# Fitting a helical minibinder to an anti-sigma factor antagonist

The binder in this study covered a mostly helical face of an anti-sigma factor antagonist from Chromatiaceae. Leucines, valines and an alanine make much of that surface hydrophobic. Alongside them lie polar and charged side chains, including a serine, a glutamate, a histidine and an arginine, as well as loops whose backbone is available for hydrogen bonding.

Target sequence: MILEHHQQQGVDIVHLPARLVMANSAQAREELKQIIVSGNGKVVVDLSATNFMDSSGLAVIVVALEVAHNMQGDLYLTRMSNTIRALFELTRLHTVFQIFDDPASAIEAYQ

Starting binder, 89 residues long: PTAVARARERYLRALAEAKRRGSLTLQYIAIIDLFQDLMSIEAAGLEGPEEEAELEALKEEAGAEMEKVAREKRRQFRRNLRRELGLDD

The predicted pose of the binder on its target:
Amino acid sequence: MILEHHQQQGVDIVHLPARLVMANSAQAREELKQIIVSGNGKVVVDLSATNFMDSSGLAVIVVALEVAHNMQGDLYLTRMSNTIRALFELTRLHTVFQIFDDPASAIEAYQ
Amino acid sequence: PTAVARARERYLRALAEAKRRGSLTLQYIAIIDLFQDLMSIEAAGLEGPEEEAELEALKEEAGAEMEKVAREKRRQFRRNLRRELGLDD
């Protein structure tokens, strides 16, 4: 598995790899989908280790949001580097997701 | 046709298909793919201010479309949640 996953206070916390790109995006998409459908739809994606994404990587996160929404849940983002935040702003993806500076705030928003 | 014009054509075709299928997620993906195409075209070099203006206009158009799709997705999610809770009467 390329995603690290744990649960905290009823929320699934998923850590993305350093690079999420075409070469590993199919695996990441399947792993993230399985994590979400096995839980309750409350998901936080932690990008603290992530320093690069291409369009295939961005698509993984967008598809995961749909999976979470289909379960009446949501998908929040946390700990984005300035580089990843700039990519999200360029593509306007920052308007699609709720973004938190730290995981505790994201978990609290589900409570 | 310019590289920017070809990218616009691919994008409009993908976006139209995503809309025909009723998929907001596929609309997001069409827009994301366009931004990658435009970044690649820009890195390869633009042929003057007219081509640069075309590229920047398309970026702005696609960004506005992303915001529109995001608003529709939020409205859809809220409607579905209200139905789940029985608040739609």

The starting binder met the target with its second and third helices. Helix 2 laid Tyr28, Ile29, Ile32, Phe35 and Met39 across the hydrophobic surface. From helix 3, Glu60 and Glu67 formed salt bridges with target Arg92, while Lys73 and Phe77 rested against target His69.

In each round, a script mutated the best design so far, and the variant was compared with that design. All structures and effects on binding described here came from computational predictions of the complex, and none was measured.

## Round 1: Thr25Trp

The Thr25Trp mutation, in helix 2 of the binder, was predicted to diminish binding sharply. The original threonine had touched target Val63 and Glu66, forming a hydrogen bond with the glutamate. With tryptophan in its place, the binder could not be positioned reliably on the target.

That left no new contacts to inspect, but size was a plausible cause: an indole ring needs far more room than threonine's short, branched side chain. The starting design was kept.

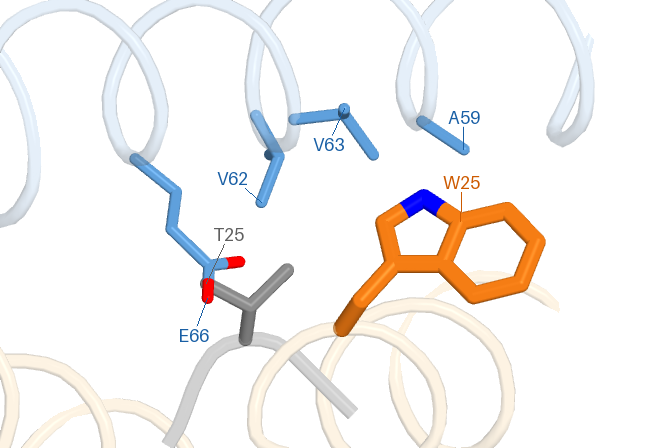
Binder mutation Thr25Trp, with the old side chain in gray, the new one in orange, and target Ala59, Val62, Val63 and Glu66 in blue. Only one of the repeated predictions is pictured each time, with dashes for its possible hydrogen bonds; a bond that most other predictions lack is treated as absent in the text.

## Round 2: Phe35Asp + Lys73Arg

Phe35Asp + Lys73Arg was strongly disfavored by the calculation. Beforehand, binder Phe35 in helix 2 had leaned on target Thr91, and binder Lys73 in helix 3 on target His69. The variant gave no trustworthy model of the complex.

Putting a small, charged aspartate in place of an aromatic ring could have removed nonpolar contact and added the cost of stripping water from a carboxylate. Arginine retained the positive charge but brought a broader tip. Either mutation could have been responsible, and both were dropped.

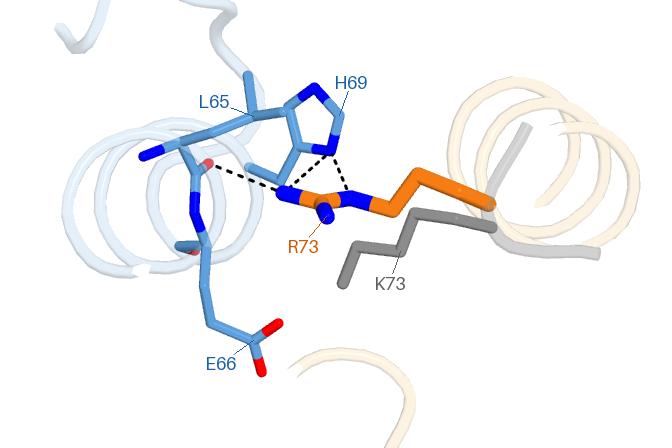
Binder mutation Lys73Arg beside target Leu65, Glu66 and His69.

## Round 3: Met39Phe + Asn80Leu

With Met39Phe + Asn80Leu, predicted affinity decreased steeply. Binder Met39 in helix 2 had sat against target Leu90, whereas binder Asn80 in helix 3 had only grazed target Gln72. After the mutations, the binder's placement was uncertain.

Methionine can bend around a neighbor in ways that a rigid phenyl ring cannot, so the fit at Leu90 may have suffered. The effect of Asn80Leu could not be separated out, and neither mutation was retained.

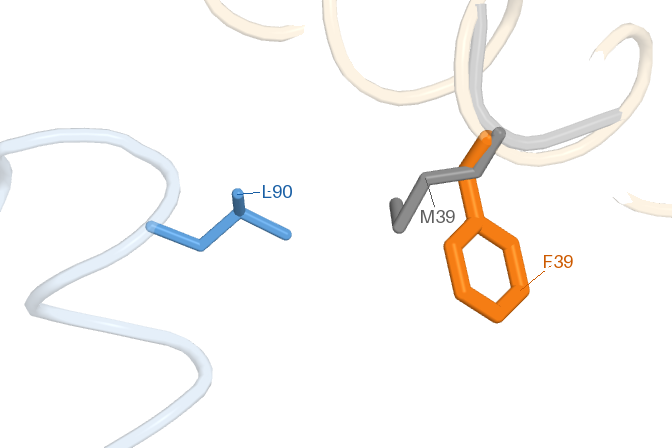
Binder mutation Met39Phe near target Leu90, with the variant superimposed on the earlier design's pose.

## Round 4: Ile29Met + Phe77Gln

Ile29Met + Phe77Gln made the design much less likely to bind, by the model. In helix 2, the methionine touched target Ala59 just as isoleucine had. In helix 3, the glutamine stayed against target His69 but lost phenylalanine's contact with target Gln72. Binder Thr25 also slipped away from target Val63.

A flexible amide may have been a poor substitute for a broad, flat ring, although the longer side chain at binder position 29 could also have disturbed the fit. The pair was discarded.

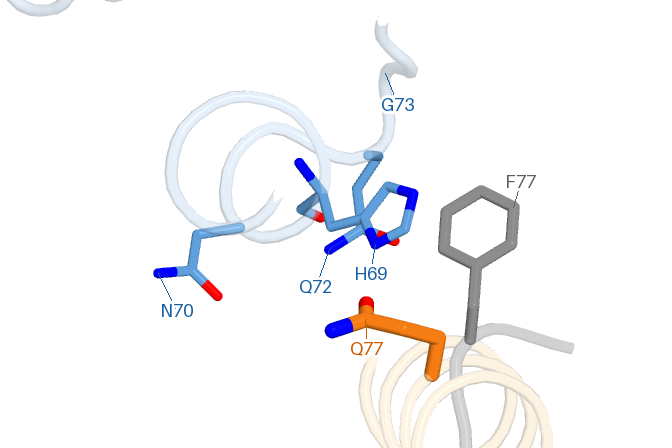
Binder mutation Phe77Gln with target His69, Asn70, Gln72 and Gly73.

## Round 5: Phe35Tyr + Lys73Arg

The combination Phe35Tyr + Lys73Arg was expected to reduce affinity greatly. No dependable arrangement of the two proteins emerged, so the fate of the old contacts with target Thr91 and His69 was unknown.

Tyrosine adds only a hydroxyl to phenylalanine, a far gentler change than the aspartate of round 2. Because both variants also carried Lys73Arg, the cause could have been the shared arginine, a strict requirement at binder position 35, or both. The starting design remained the best so far.

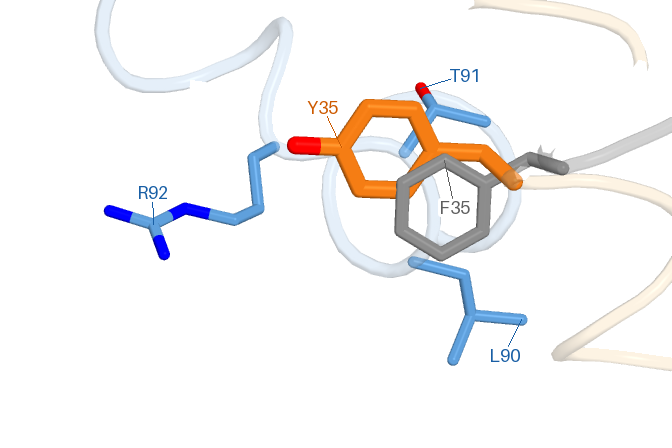
Binder mutation Phe35Tyr next to target Leu90, Thr91 and Arg92.

## Round 6: Phe77Tyr

Phe77Tyr, in helix 3, was predicted to boost binding substantially. The ring kept its contacts with target His69 and Gln72, and the residue now hydrogen-bonded to the backbone of target Gln72 and Gly73. Elsewhere, the backbone of binder Gly63 gained a hydrogen bond to target Arg92, and binder Lys73 switched from resting against target His69 to hydrogen bonding with it.

This mutation came alone, so the gain belonged to it. Tyrosine probably suited the spot because it preserved the aromatic surface while offering a hydroxyl to the target's loop. The variant became the best design so far.

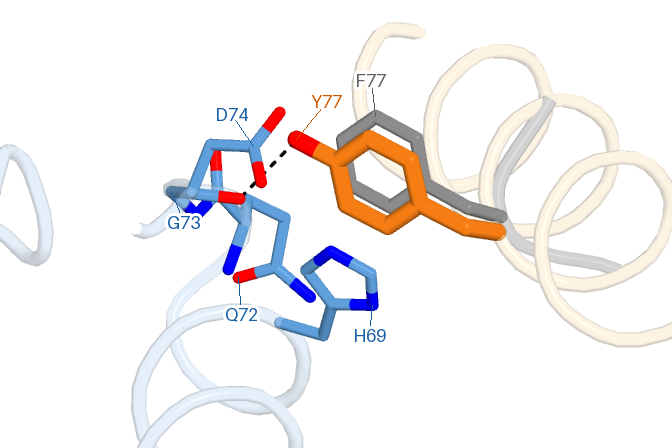
Binder mutation Phe77Tyr with target His69, Gln72, Gly73 and Asp74.

## Round 7: Glu67Gln + Arg74Lys

Glu67Gln + Arg74Lys, both in helix 3, brought a large decrease in predicted affinity. Binder Glu67 had formed a salt bridge with target Arg92 and touched target Thr95. Binder Arg74 had no consistent partner on the target in the best design so far.

The variant could not be placed with confidence. Losing the negative charge opposite Arg92 was a natural explanation, since glutamine resembles glutamate in shape but cannot form a salt bridge. A contribution from Arg74Lys remained possible, and neither mutation went forward.

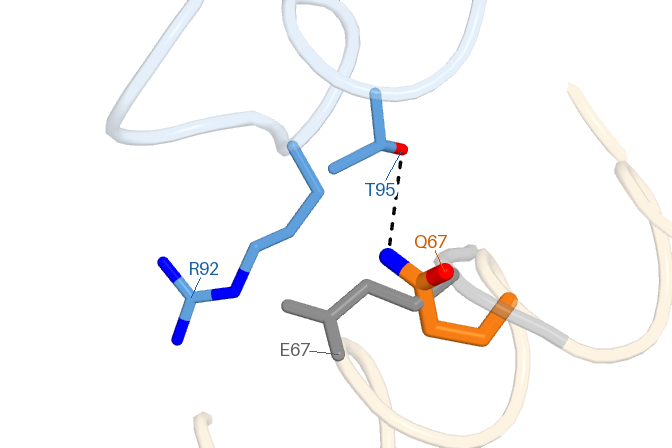
Binder mutation Glu67Gln near target Arg92 and Thr95.

## Round 8: Ile32Tyr

Ile32Tyr, in helix 2, was heavily disfavored by the calculation. Isoleucine had nestled among target Ser55, Leu58 and Leu93. Tyrosine kept those neighbors, reached target Asp54 and Leu87, and hydrogen-bonded to the backbone of target Met53.

Contacts shifted along the helix as well. Binder Gln36 moved its hydrogen bond from the backbone of target Ser55 to that of Met53. Binder Thr25 traded target Val63 for Val62 and lost its hydrogen bond to Glu66. The bulky ring seemed to have pushed the helix out of its preferred seat, a reminder that a side chain can touch more of the target and still fit less well. Isoleucine stayed.

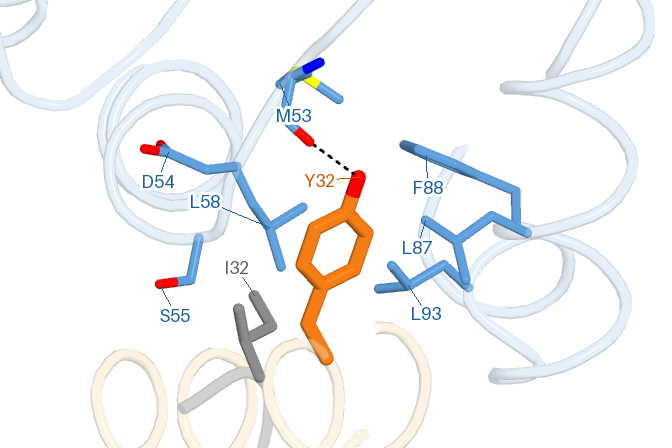
Binder mutation Ile32Tyr among target Met53, Asp54, Ser55, Leu58, Leu87, Phe88 and Leu93.

## Round 9: Phe35Ile

Phe35Ile left the design far less likely to bind, by the model. In the best design so far, this helix 2 phenylalanine lay across target Leu90 and Thr91. The isoleucine variant produced no convincing complex.

Unlike rounds 2 and 5, this round isolated binder position 35, and hydrophobicity alone proved insufficient. The reach and flat face of the phenyl ring probably mattered, and the shorter, branched isoleucine supplied neither. Phe35 was retained.

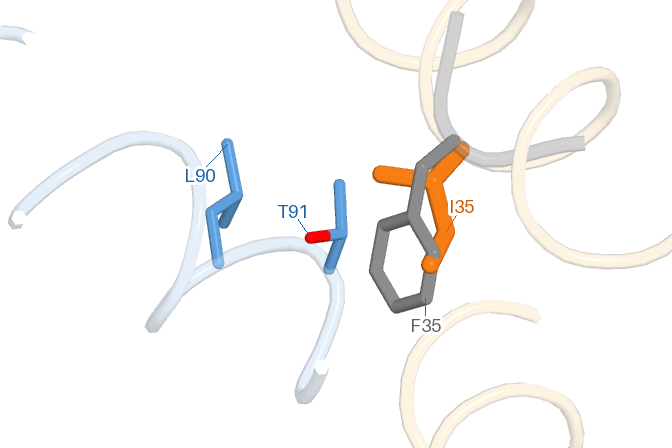
Binder mutation Phe35Ile beside target Leu90 and Thr91.

## Round 10: Arg74Phe + Tyr77Phe

Arg74Phe + Tyr77Phe was expected to reduce affinity by a wide margin. Binder Arg74 had lacked a stable target contact, but binder Tyr77 had hydrogen-bonded to the backbone of target Gln72 and Gly73. The new complex was too uncertain to interpret.

Returning to phenylalanine removed the hydroxyl added in round 6, which could account for the loss. The effect of exchanging a charge for an aromatic ring at binder position 74 stayed unresolved. Both mutations were set aside.

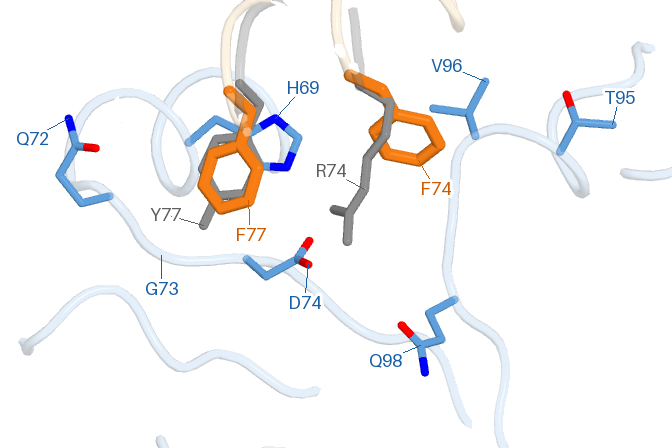
Binder mutations Arg74Phe + Tyr77Phe with target His69, Gln72, Gly73, Asp74, Thr95, Val96 and Gln98.

## Round 11: Tyr28Ile + Gly63Gln

Together, Tyr28Ile + Gly63Gln were expected to enhance affinity. In helix 2, isoleucine took over tyrosine's contacts with target Val62 and Val96. In helix 3, glycine had offered only a backbone hydrogen bond to target Arg92. Glutamine lay along that arginine and hydrogen-bonded both to it and to the backbone of target Leu90.

Binder Lys73 also gained contact with target Leu65, while binder Glu60 lost its salt bridge to target Arg92 and binder Glu67 left target Thr95. An aliphatic side chain may have matched the valines better, and the amide may have helped secure the loop, but the credit could not be divided. Both mutations joined Tyr77 in the best design so far.

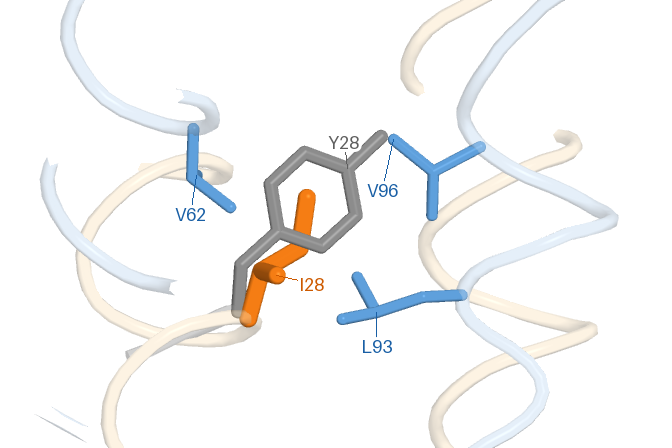
Binder mutation Tyr28Ile with target Val62, Leu93 and Val96.

## Round 12: Ile32Val

After Ile32Val, predicted affinity was essentially unchanged. Valine touched target Ser55, Leu58 and Leu93, as isoleucine had, despite being one carbon smaller.

Taken with round 8, this suggested that the site accepted compact, branched hydrophobic residues and tolerated a small trim much better than a large ring. With no clear advantage to valine, binder Ile32 was kept.

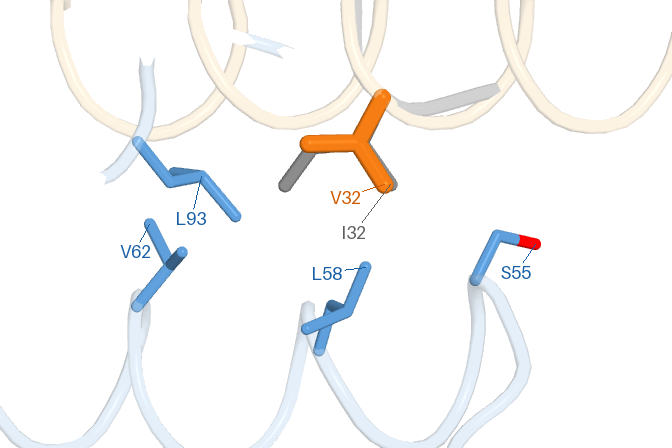
Binder mutation Ile32Val among target Ser55, Leu58, Val62 and Leu93.

## Round 13: Thr25Ile

Thr25Ile was neither favored nor disfavored by the calculation. Threonine had touched target Val63 and hydrogen-bonded to Glu66, whereas isoleucine rested against target Val62 and Glu66. Binder Lys73 lost its contact with target Leu65.

The hydrogen bond therefore appeared replaceable, perhaps because nonpolar contact made up for it. This also supported bulk as the problem with tryptophan in round 1. Threonine remained in place.

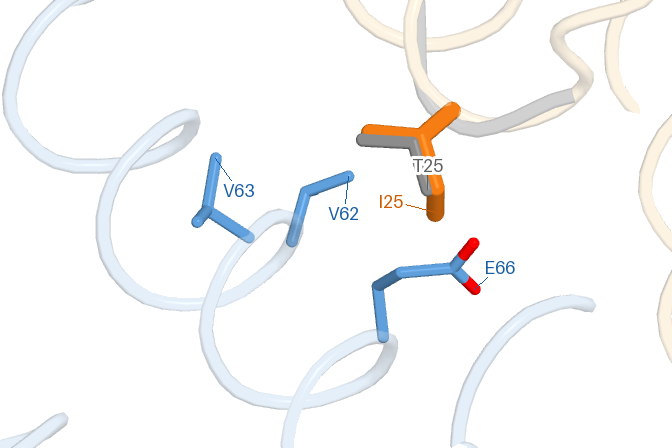
Binder mutation Thr25Ile near target Val62, Val63 and Glu66.

## Round 14: Glu67Asn + Lys73Met

Glu67Asn + Lys73Met was predicted to diminish binding severely. At binder position 67, asparagine lost the salt bridge with target Arg92 and merely brushed Thr95. At binder position 73, methionine preserved contact with target Leu65 and His69 but lost the salt bridge that lysine had by then formed with target Glu66.

Helix 2 adjusted too. Binder Ile32 and Asp33 lost their contacts with target Ser55, the isoleucine gained target Thr91, and binder Phe35 traded target Leu90 for Arg92. As in round 7, the result pointed to charge pairing, without showing which mutation cost more. Neither was adopted.

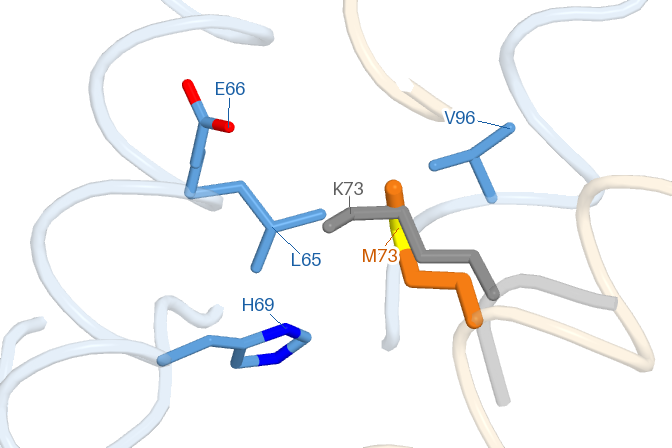
Binder mutation Lys73Met beside target Leu65, Glu66, His69 and Val96.

## Round 15: Gln36Met + Tyr77Val

With Gln36Met + Tyr77Val, the design was less likely to bind, by the model. Binder Gln36 had hydrogen-bonded to the side chain and backbone of target Ser55. Methionine touched target Asp54, Ser55, Leu87 and Thr91 but made no such bonds. At binder position 77, valine reached only target His69, giving up the loop at Gln72 and Gly73.

Binder Ile32 and Asp33 again parted from target Ser55, and binder Met39 from target Leu87. New contacts from binder Ile32 to target Thr91 and from binder Phe35 to target Arg92 apparently did not compensate. Lost hydrogen bonding at either mutated site could explain the decline, and the pair was rejected.

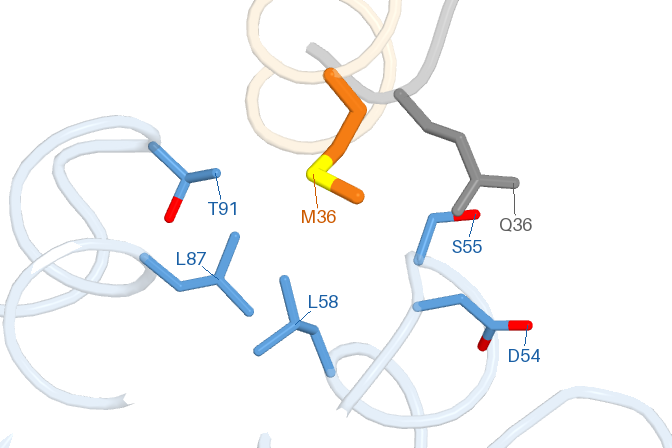
Binder mutation Gln36Met with target Asp54, Ser55, Leu58, Leu87 and Thr91.

## Round 16: Gln63Gly + Leu81Val

Gln63Gly + Leu81Val, both in helix 3, left predicted affinity about the same. Glycine gave up glutamine's hydrogen bonds to target Leu90 and Arg92 and scarcely reached the arginine, but binder Glu60 regained its salt bridge there. Valine maintained leucine's contact with target Gln72.

Target Arg92 thus seemed to accept alternative partners. The result also hinted that Tyr28Ile had contributed in round 11, though the accompanying Leu81Val prevented a clean test. The best design so far was unchanged.

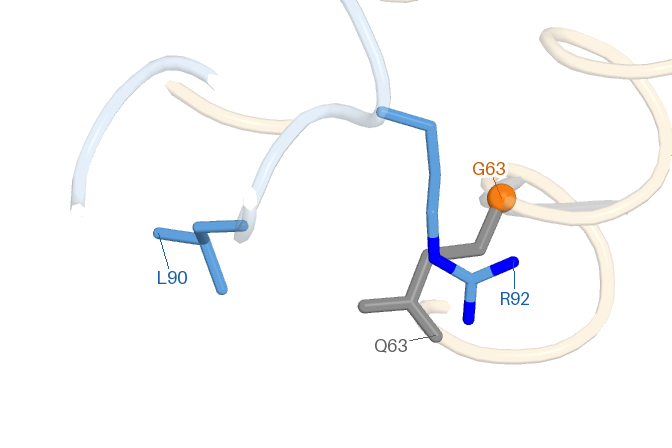
Binder mutation Gln63Gly near target Leu90 and Arg92.

## The final design

The overall best design came from round 11 and carried Tyr28Ile + Gly63Gln + Phe77Tyr. The calculation strongly favored it over the start, and its interface was predicted with confidence.

Final sequence: PTAVARARERYLRALAEAKRRGSLTLQIIAIIDLFQDLMSIEAAGLEGPEEEAELEALKEEAQAEMEKVAREKRRQYRRNLRRELGLDD

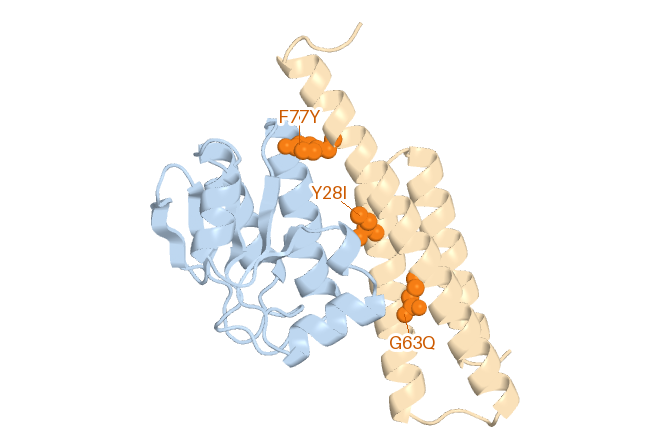
The whole final complex, with the target in pale blue, the binder in pale orange and the side chains that differ from the start as orange spheres.

## What this target wants from a binder

Along binder helix 2, the predictions favored hydrophobic side chains of the appropriate shape. Position 32 suited isoleucine or valine against target Leu58 and Leu93, and binder position 35 preferred phenylalanine over target Leu90 and Thr91. Binder position 25 accepted threonine or isoleucine. Binder Ile28, Ile29 and Met39 extended the nonpolar face and Gln36 bonded to target Ser55, although these were tested only in paired mutations.

Along binder helix 3, the predictions favored polar complementarity. The clearest preference was tyrosine at position 77, with its ring against target His69 and its hydroxyl able to reach the nearby loop backbone. Paired mutations also supported a negative charge at binder position 67, opposite target Arg92, and lysine at binder position 73, opposite target Glu66. Binder position 63 appeared more forgiving.

The changes to avoid, by these predictions, were large rings at binder positions 25 and 32, replacement of Phe35, neutralization of the charges at 67 and 73, and loss of the tyrosine at 77.